The target is immediate-early protein ICP-18 from Frog virus 3.

Target sequence: MRMIQAYLCDSVSGEPYTCKGDLCEIPFNRNFTIDLVNLSVSTEFQVKITMTPHHDLGTFVVEPKNVFSIKRAVKGDAAFKVERAAGWLPDTPQVLTLFVYERLNPVEWHSECMYENLETDGGTVIVPGEATGQRFGTATEVPTMFLFKRMFVVKGV

Starting minibinder sequence: MSPKEKRRARIDKKIDKVLAKVLVGAKKHDDASAEFNAWAKEVAKKGTGEYTKAEQKEEDRLVKKVSKKRKQLYPLLKELKRLKAMR

Backbone model:
């Protein structure tokens, strides 16, 4: 059982979306958040979030015993929103990938190795939504240790 | 201890209680998800492309389990966010 949990949630209701395994069905034209819950009593987690094909949404620190609702990428103010893709493109999924690290004491080394997935859903894109007003602080750079990767395959419904 | 510090201490105790419930609920949700994933993996080995009527029923059953456990987590996550905002 992992001490950091991740959910895709509706921005208005806060309800986590139902998923079939990694496949998360999100209504078209709805803003969503990425909610991180740190269940540990003492471990800080560092989470890098990407969207395929190679869009970096930012790196976020989640303190112990805390919940962090990520409403937008680090750059920009637009919410995450699912829209129907136009055109003829082949069926490819939109994939949100979370790279989860434990933050360590300064004397430990860390891994920067990231595994990229080039999958997209031809019927679904994640686009800028409504302005969120969310602000982010800065975090001190520390050594990290890679723990695991979590993937969400996002499909509009 | 100041009144502000006493209030934060009470809120922190409530957060600890909610986190304990989230841990239990998350485990139940993960267990249901693992059951679905194991079943889906076995079905995919058959390579037929489409579900039989029986397979569709089983998918529906397993997805309902996952959905139920996820719905039970929602009020806990909402309470955790509320308590964090009050702190």
């Amino acid at each position: 059982m992992r001490m950091i949990q991740a959910y895709l949630c509706d921005s208005v209701s806060g309800e986590p979306y139902t998923c079939k395994g990694d496949l998360c069905e999100i209504p078209f034209n709805r803003n969503f958040t990425i909610d991180l819950v740190n269940l540990s009593v003492s471990t800080e987690f560092q989470v890098k979030i990407t969207m395929t094909p190679h869009h970096d949404l930012g790196t976020f620190v989640v303190e112990p015993k805390n919940v962090f609702s990520i409403k937008r990428a680090v750059k920009g103010d637009a919410a995450f929103k699912v829209e129907r893709a136009a055109g003829w493109l082949p069926d490819t999924p939109q994939v949100l990938t979370l790279f989860v690290y434990e933050r360590l004491n300064p004397v430990e080394w860390h891994s920067e190795c990231m595994y990229e997935n080039l999958e997209t859903d031809g019927g679904t894109v994640i686009v800028p939504g409504e302005a969120t007003g969310q602000r982010f602080g800065t975090a001190t750079e520390v050594p990290t240790m890679f723990l695991f990767k979590r993937m969400f395959v996002v499909k509009g419904v | 201890m100041s009144p502000k510090e006493k209030r934060r201490a009470r809120i922190d105790k409530k957060i600890d209680k909610v986190l304990a419930k989230v841990l239990v609920g998350a485990k139940k949700h993960d267990d249901a998800s693992a059951e679905f994933n194991a079943w889906a993996k076995e079905v995919a080995k058959k390579g037929t492309g489409e579900y039989t009527k029986a397979e569709q029923k089983e998918e529906d059953r397993l997805v309902k389990k996952v959905s139920k456990k996820r719905k039970q987590l929602y009020p806990l996550l909402k309470e955790l966010k509320r308590l964090k905002a009050m702190r």

All structures and outcomes here are computed predictions, plausible but untested by experiment.

## Candidate 1: Lys81

The starting design is the first baseline. Its Lys81 forms a salt bridge with target Asp35 and rests against Val67. Mutating lysine 81 to tryptophan scores far below the baseline, and no reliable binding arrangement is predicted. A rigid ring probably cannot replace lysine's flexible stem and charged tip.

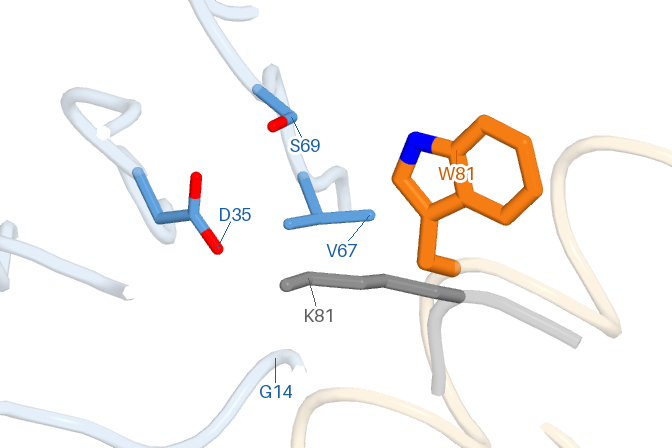
Lysine 81 to tryptophan, with the old side chain gray, the new one orange, and target Gly14, Asp35, Val67 and Ser69 blue. Dashes in these pictures mark polar contacts in a single prediction; the text goes by what most predictions agree on, which may be fewer bonds.

## Candidate 2: Lys27

Lysine 27 to isoleucine changes a binder residue that only grazes target Met1. The candidate scores level with the baseline and is not kept. Isoleucine settles against Met1, but binder Leu23 loses target Met3, among other shifts, so gains and losses may cancel.

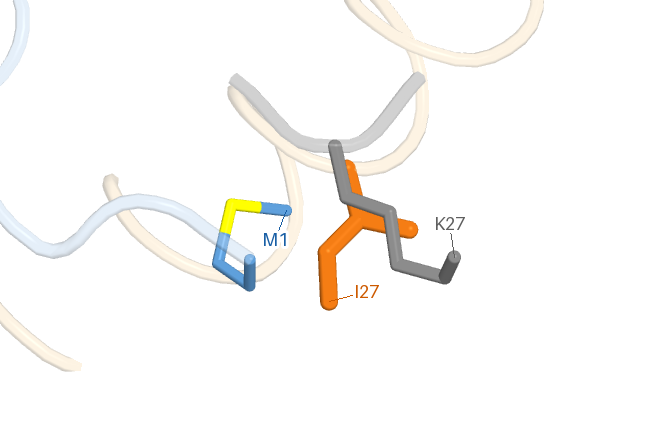
Lysine 27 to isoleucine, beside target Met1.

## Candidate 3: Asp16

Aspartate 16 to lysine reverses the charge of a binder residue paired with target Lys65. It scores far below the baseline, leaving the binder's placement uncertain. Repulsion between two lysines likely replaces the salt bridge.

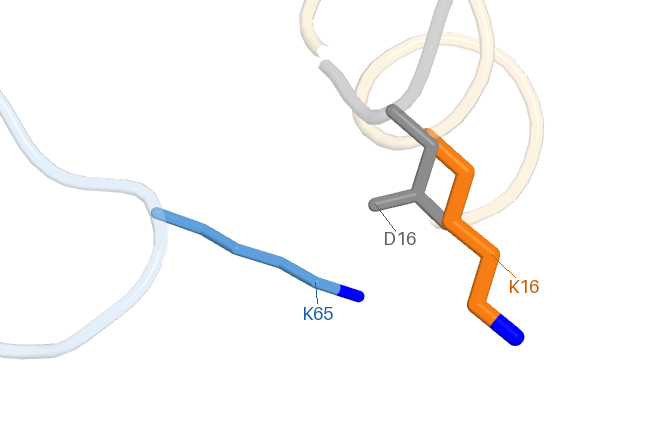
Aspartate 16 to lysine, beside target Lys65.

## Candidate 4: Glu59

Binder Glu59 forms a salt bridge with target Lys20. With glutamate 59 to tyrosine, the design scores below the baseline. The neutral ring hardly reaches Lys20, suggesting that the negative charge matters here.

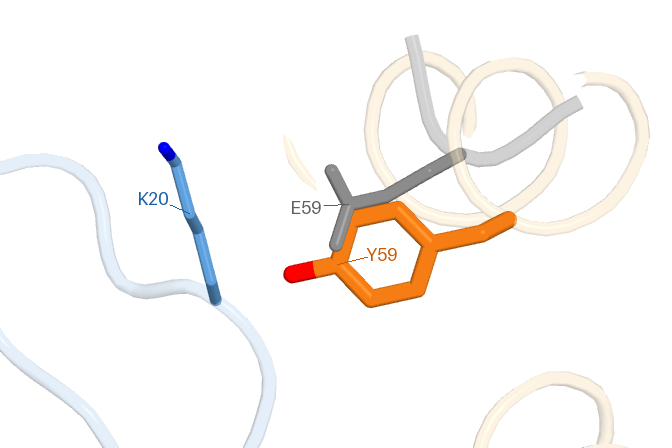
Glutamate 59 to tyrosine, with target Lys20.

## Candidate 5: Lys81

Lysine 81 to valine shortens the binder side chain that meets target Asp35 and Val67. This candidate scores far below the baseline and yields no dependable complex. Small and large hydrophobic replacements both fare badly, which points to a need for lysine's polar tip.

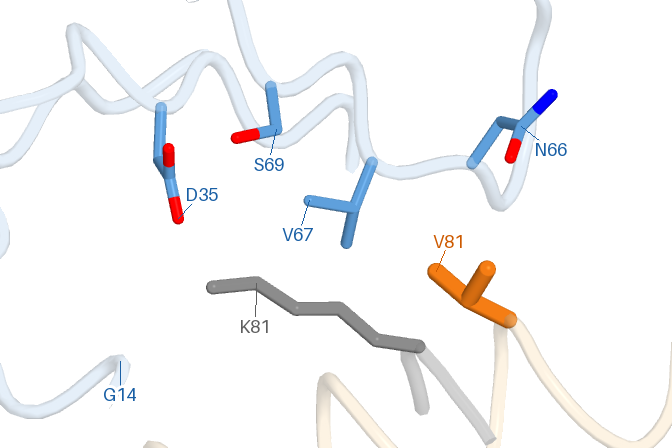
Lysine 81 to valine, with target Asp35, Asn66, Val67 and Ser69.

## Candidate 6: Ala26

Alanine 26 to leucine enlarges a residue on the binder's first helix that touches target Met1 and Gln5. The result scores far below the baseline. The binder has no trustworthy placement, perhaps because leucine's particular shape fits this spot poorly.

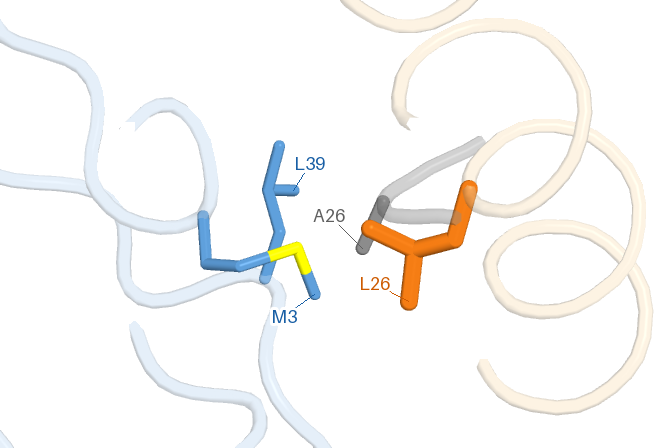
Alanine 26 to leucine, with target Met3 and Leu39 and the old binder overlaid on the new pose.

## Candidate 7: Leu19

Binder Leu19 lies against target Lys65. Changing leucine 19 to lysine scores far below the baseline, with no well-defined complex. The mutation probably trades a nonpolar contact with the stem of Lys65 for charge repulsion.

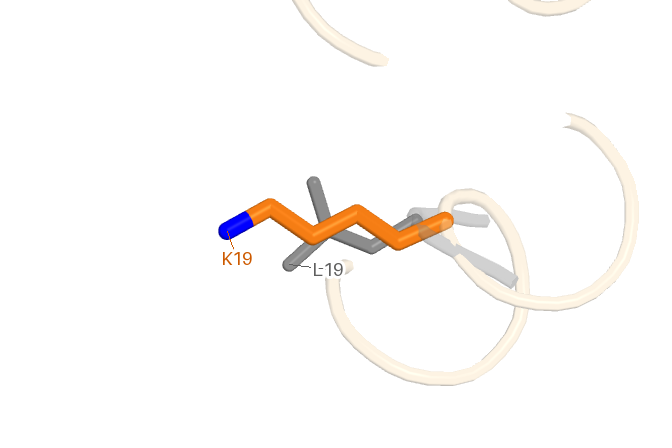
Leucine 19 to lysine, with the old binder overlaid on the new pose and no target residue near enough to draw.

## Candidate 8: Phe36

Phenylalanine 36 to tyrosine adds a hydroxyl to the binder ring covering target Lys20 and Gly21. The candidate scores above the baseline and replaces it, so Tyr36 is carried forward. The contacts are unchanged and do not explain the gain, though a more polar ring may suit this loop.

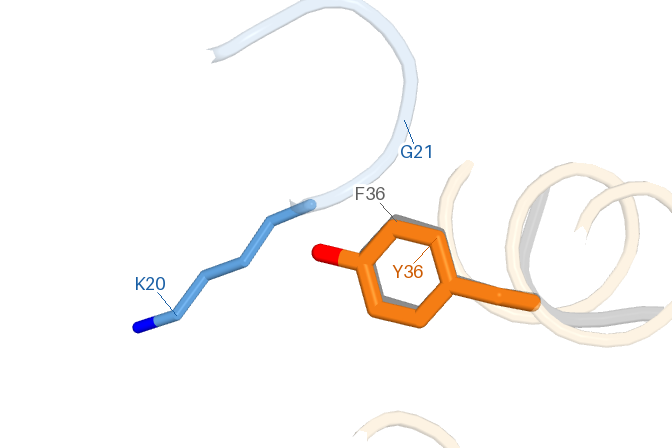
Phenylalanine 36 to tyrosine, with target Lys20 and Gly21.

## Candidate 9: Leu19

Leucine 19 to glutamine puts a neutral, polar side chain where the binder leans on target Lys65. It scores far below the baseline, and the docking becomes unreliable. Since glutamine carries no charge, lost hydrophobic packing is the likelier cause shared with the lysine variant.

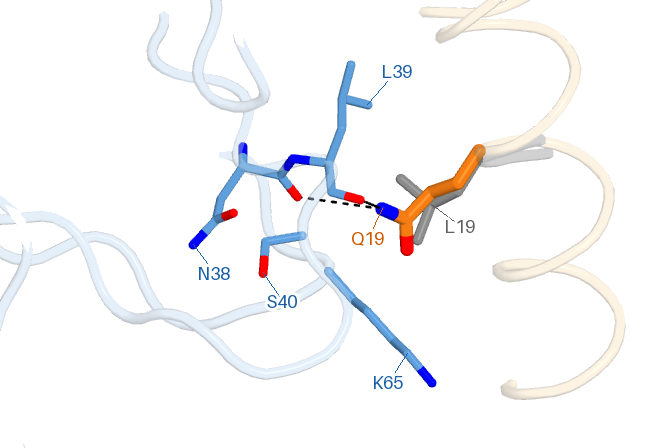
Leucine 19 to glutamine, with target Asn38, Leu39, Ser40 and Lys65.

## Candidate 10: Leu73

On the binder's second helix, Leu73 contacts target Tyr7. Leucine 73 to methionine scores below the baseline. Methionine only brushes the ring, while binder Arg70 loses packing against target Tyr7 and Tyr17 and approaches the like-charged Arg150. These neighboring shifts may contribute to the decline.

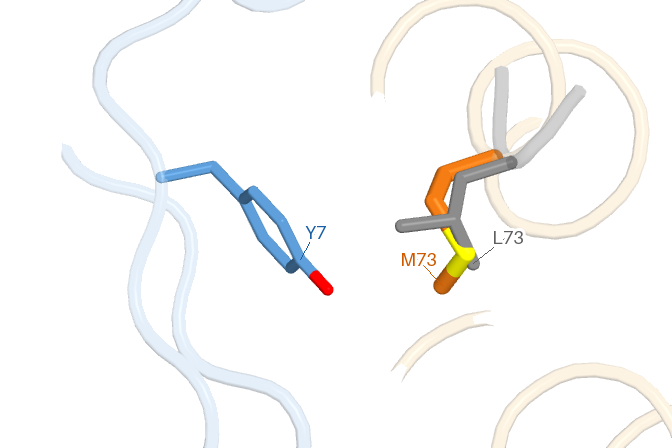
Leucine 73 to methionine, beside target Tyr7.

## Candidate 11: Asn37

Asparagine 37 to glutamine lengthens a binder residue that scarcely meets target Gly21. This candidate probably scores below the baseline and is set aside. Glutamine reaches Gly21, but binder Tyr74 loses target Gly14; the contacts offer no clear explanation.

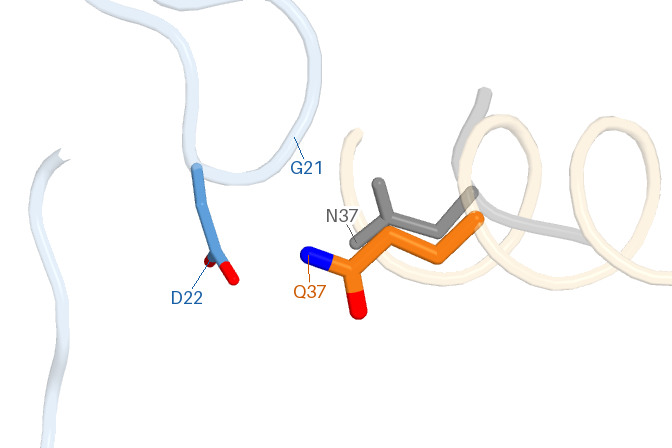
Asparagine 37 to glutamine, with target Gly21 and Asp22.

## Candidate 12: Ala26

In the current baseline, binder Ala26 touches target Gln5. Mutating alanine 26 to valine scores above it, and Val26 joins Tyr36 in the new baseline. Valine contacts target Met1, Gln5 and Leu39, while binder Leu23 also reaches Leu39. A compact branched side chain appears to fill out this largely nonpolar patch, outweighing hydrogen bonds lost at binder Lys84.

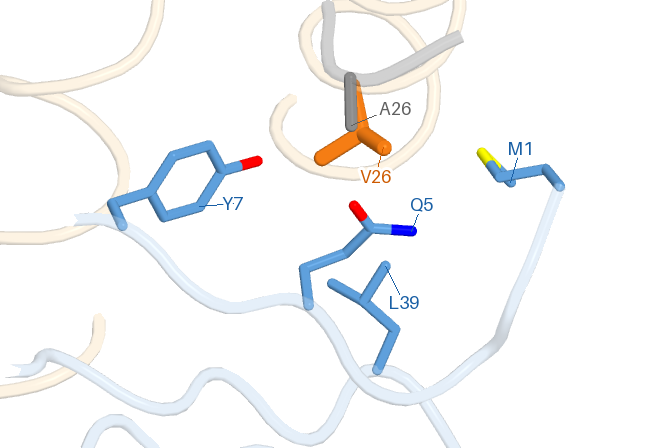
Alanine 26 to valine, with target Met1, Gln5, Tyr7 and Leu39.

## Candidate 13: Leu73

Leucine 73 to isoleucine moves the branch point of the binder side chain resting on target Tyr7. The two designs score about the same, and leucine stays. Like methionine, isoleucine makes little contact with Tyr7, but here binder Arg70 gains packing against that ring, which may compensate.

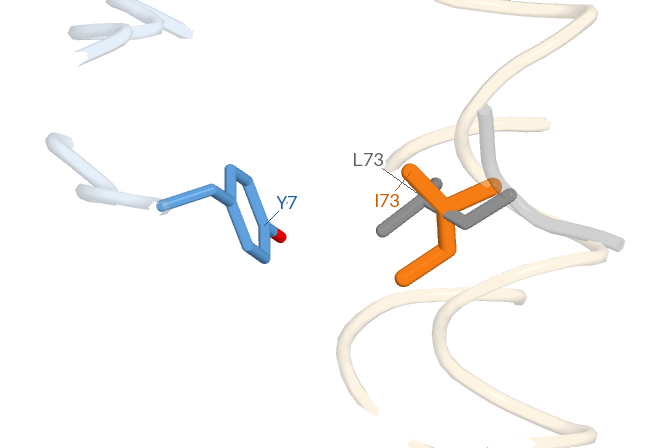
Leucine 73 to isoleucine, beside target Tyr7.

## Candidate 14: Val26

Binder Val26 sits among target Met1, Gln5 and Leu39. Valine 26 to tryptophan scores below the baseline. The ring keeps those partners, adds target Tyr7 and Val37, and hydrogen-bonds to Gln5. However, binder Leu73 loses Tyr7 and binder Arg70 loses its bond to the target's Tyr17 backbone, suggesting that the ring crowds the second helix.

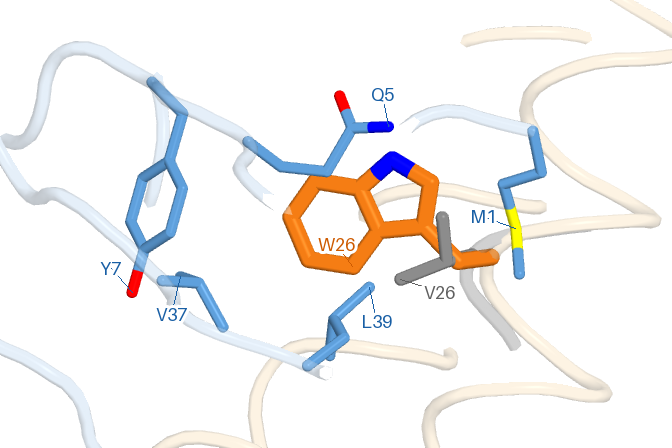
Valine 26 to tryptophan, with target Met1, Gln5, Tyr7, Val37 and Leu39.

## Candidate 15: Tyr36

Tyrosine 36 to tryptophan widens the binder ring over target Lys20 and Gly21. It scores on a par with the baseline, which keeps tyrosine. Tryptophan lies along target Thr18, Cys19 and Lys20. New hydrogen bonds elsewhere may offset lost packing around Lys20 and a lost bond from binder Ser67 to Thr18.

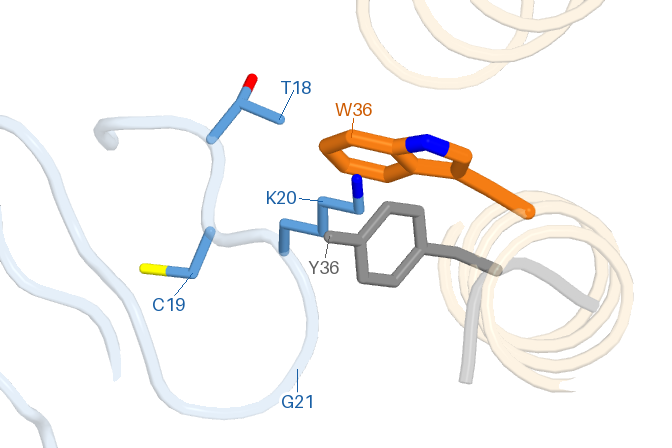
Tyrosine 36 to tryptophan, with target Thr18, Cys19, Lys20 and Gly21.

## Candidate 16: Tyr36

Tyrosine 36 to histidine shrinks the same binder ring at target Lys20 and Gly21. The design scores below the baseline. Histidine retains only Lys20, and binder Glu59 loses its salt bridge to that residue. A larger aromatic face seems to support this loop better.

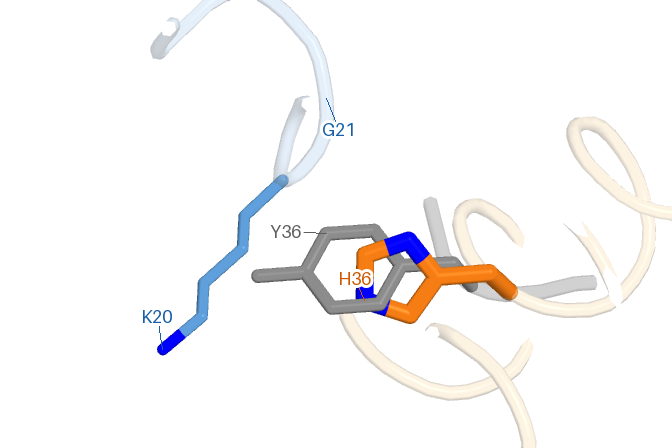
Tyrosine 36 to histidine, with target Lys20 and Gly21.

## Candidate 17: Lys84

In this baseline, binder Lys84 forms a salt bridge with target Glu63 and lies along Lys65 and Asn66. Lysine 84 to tyrosine scores below it. Tyrosine hydrogen-bonds to Glu63 and keeps Asn66 but leaves Lys65, so a flexible, charged side chain probably suits this edge better.

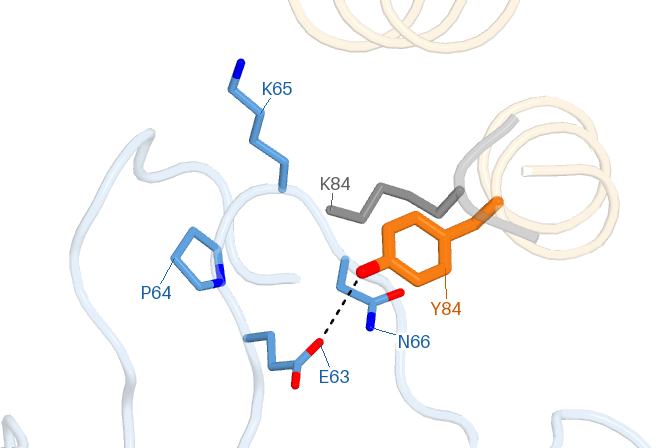
Lysine 84 to tyrosine, with target Glu63, Pro64, Lys65 and Asn66.

## Candidate 18: Leu19

Leucine 19 to tryptophan enlarges a binder residue now touching target Leu39 and Lys65. The candidate scores below the baseline. Tryptophan additionally reaches target Val37, Asn38 and Asn66, but binder Val22 and Leu23 lose target Leu39 and Met1, respectively. Its bulk likely disturbs the packing of its neighbors.

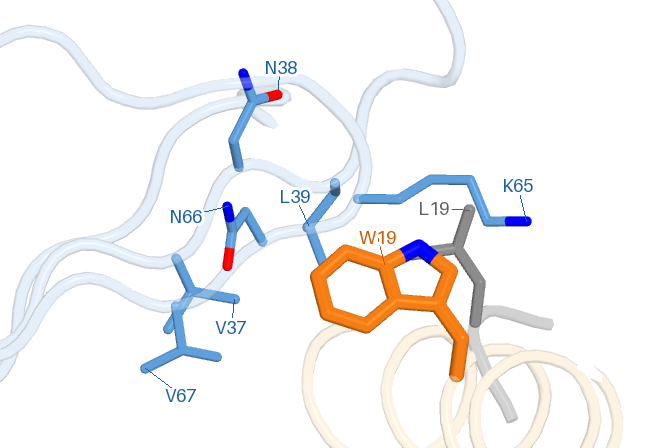
Leucine 19 to tryptophan, with target Val37, Asn38, Leu39, Lys65 and Asn66.

## Candidate 19: Arg70

Binder Arg70 runs along target Pro16, Tyr17 and Thr18 and hydrogen-bonds to the Tyr17 backbone. Arginine 70 to leucine scores far above the baseline and is kept. Leucine gives up that bond and nestles against target Tyr7 and Pro16, while binder Val66 picks up Thr18. These two rings probably favor a compact hydrophobic partner over a long, charged one.

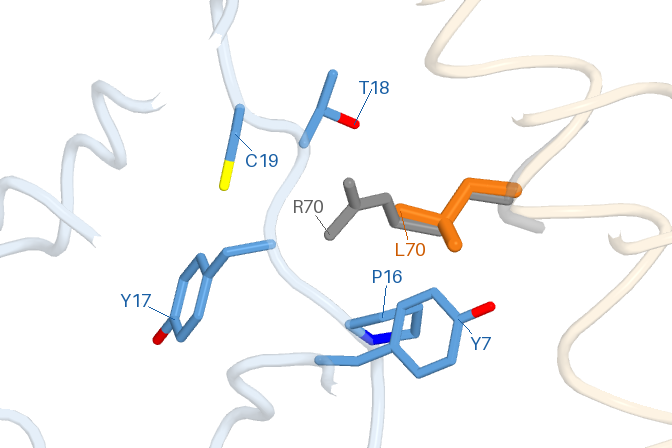
Arginine 70 to leucine, with target Tyr7, Pro16, Tyr17, Thr18 and Cys19.

## What the predictions favor

The best design combines phenylalanine 36 to tyrosine, alanine 26 to valine and arginine 70 to leucine. It scores far above the start, with a confidently predicted interface.

Final sequence: MSPKEKRRARIDKKIDKVLAKVLVGVKKHDDASAEYNAWAKEVAKKGTGEYTKAEQKEEDRLVKKVSKKLKQLYPLLKELKRLKAMR

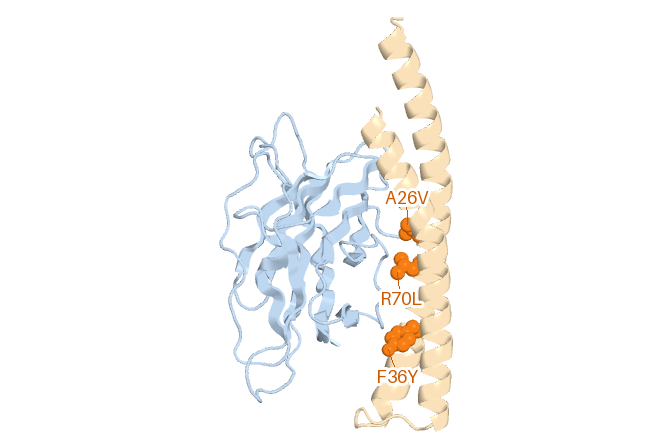
The final complex, with the target pale blue, the binder pale orange and the mutated side chains as orange spheres.

The predictions favor a core of medium-sized hydrophobic side chains. On the binder's first helix, Leu19, Leu23 and Val26 gather around target Leu39 and Met1. On the second, Leu70, Leu73 and Leu77 surround target Tyr7, with isoleucine tolerated at 73. Binder position 36 does best with tyrosine or tryptophan against the target's Lys20 loop.

Around this core, the predictions favor acidic binder residues at 16 and 59, facing target Lys65 and Lys20. They also favor lysines at 81 and 84, although their polar partners vary and in the final complex are target Ser69 and the Pro64 backbone. The changes to avoid are removing or reversing these charges, polar residues or tryptophan at 19, leucine or tryptophan at 26, histidine at 36 and methionine at 73. A side chain that fits alongside its neighbors is predicted to serve better than one that simply touches more of the target.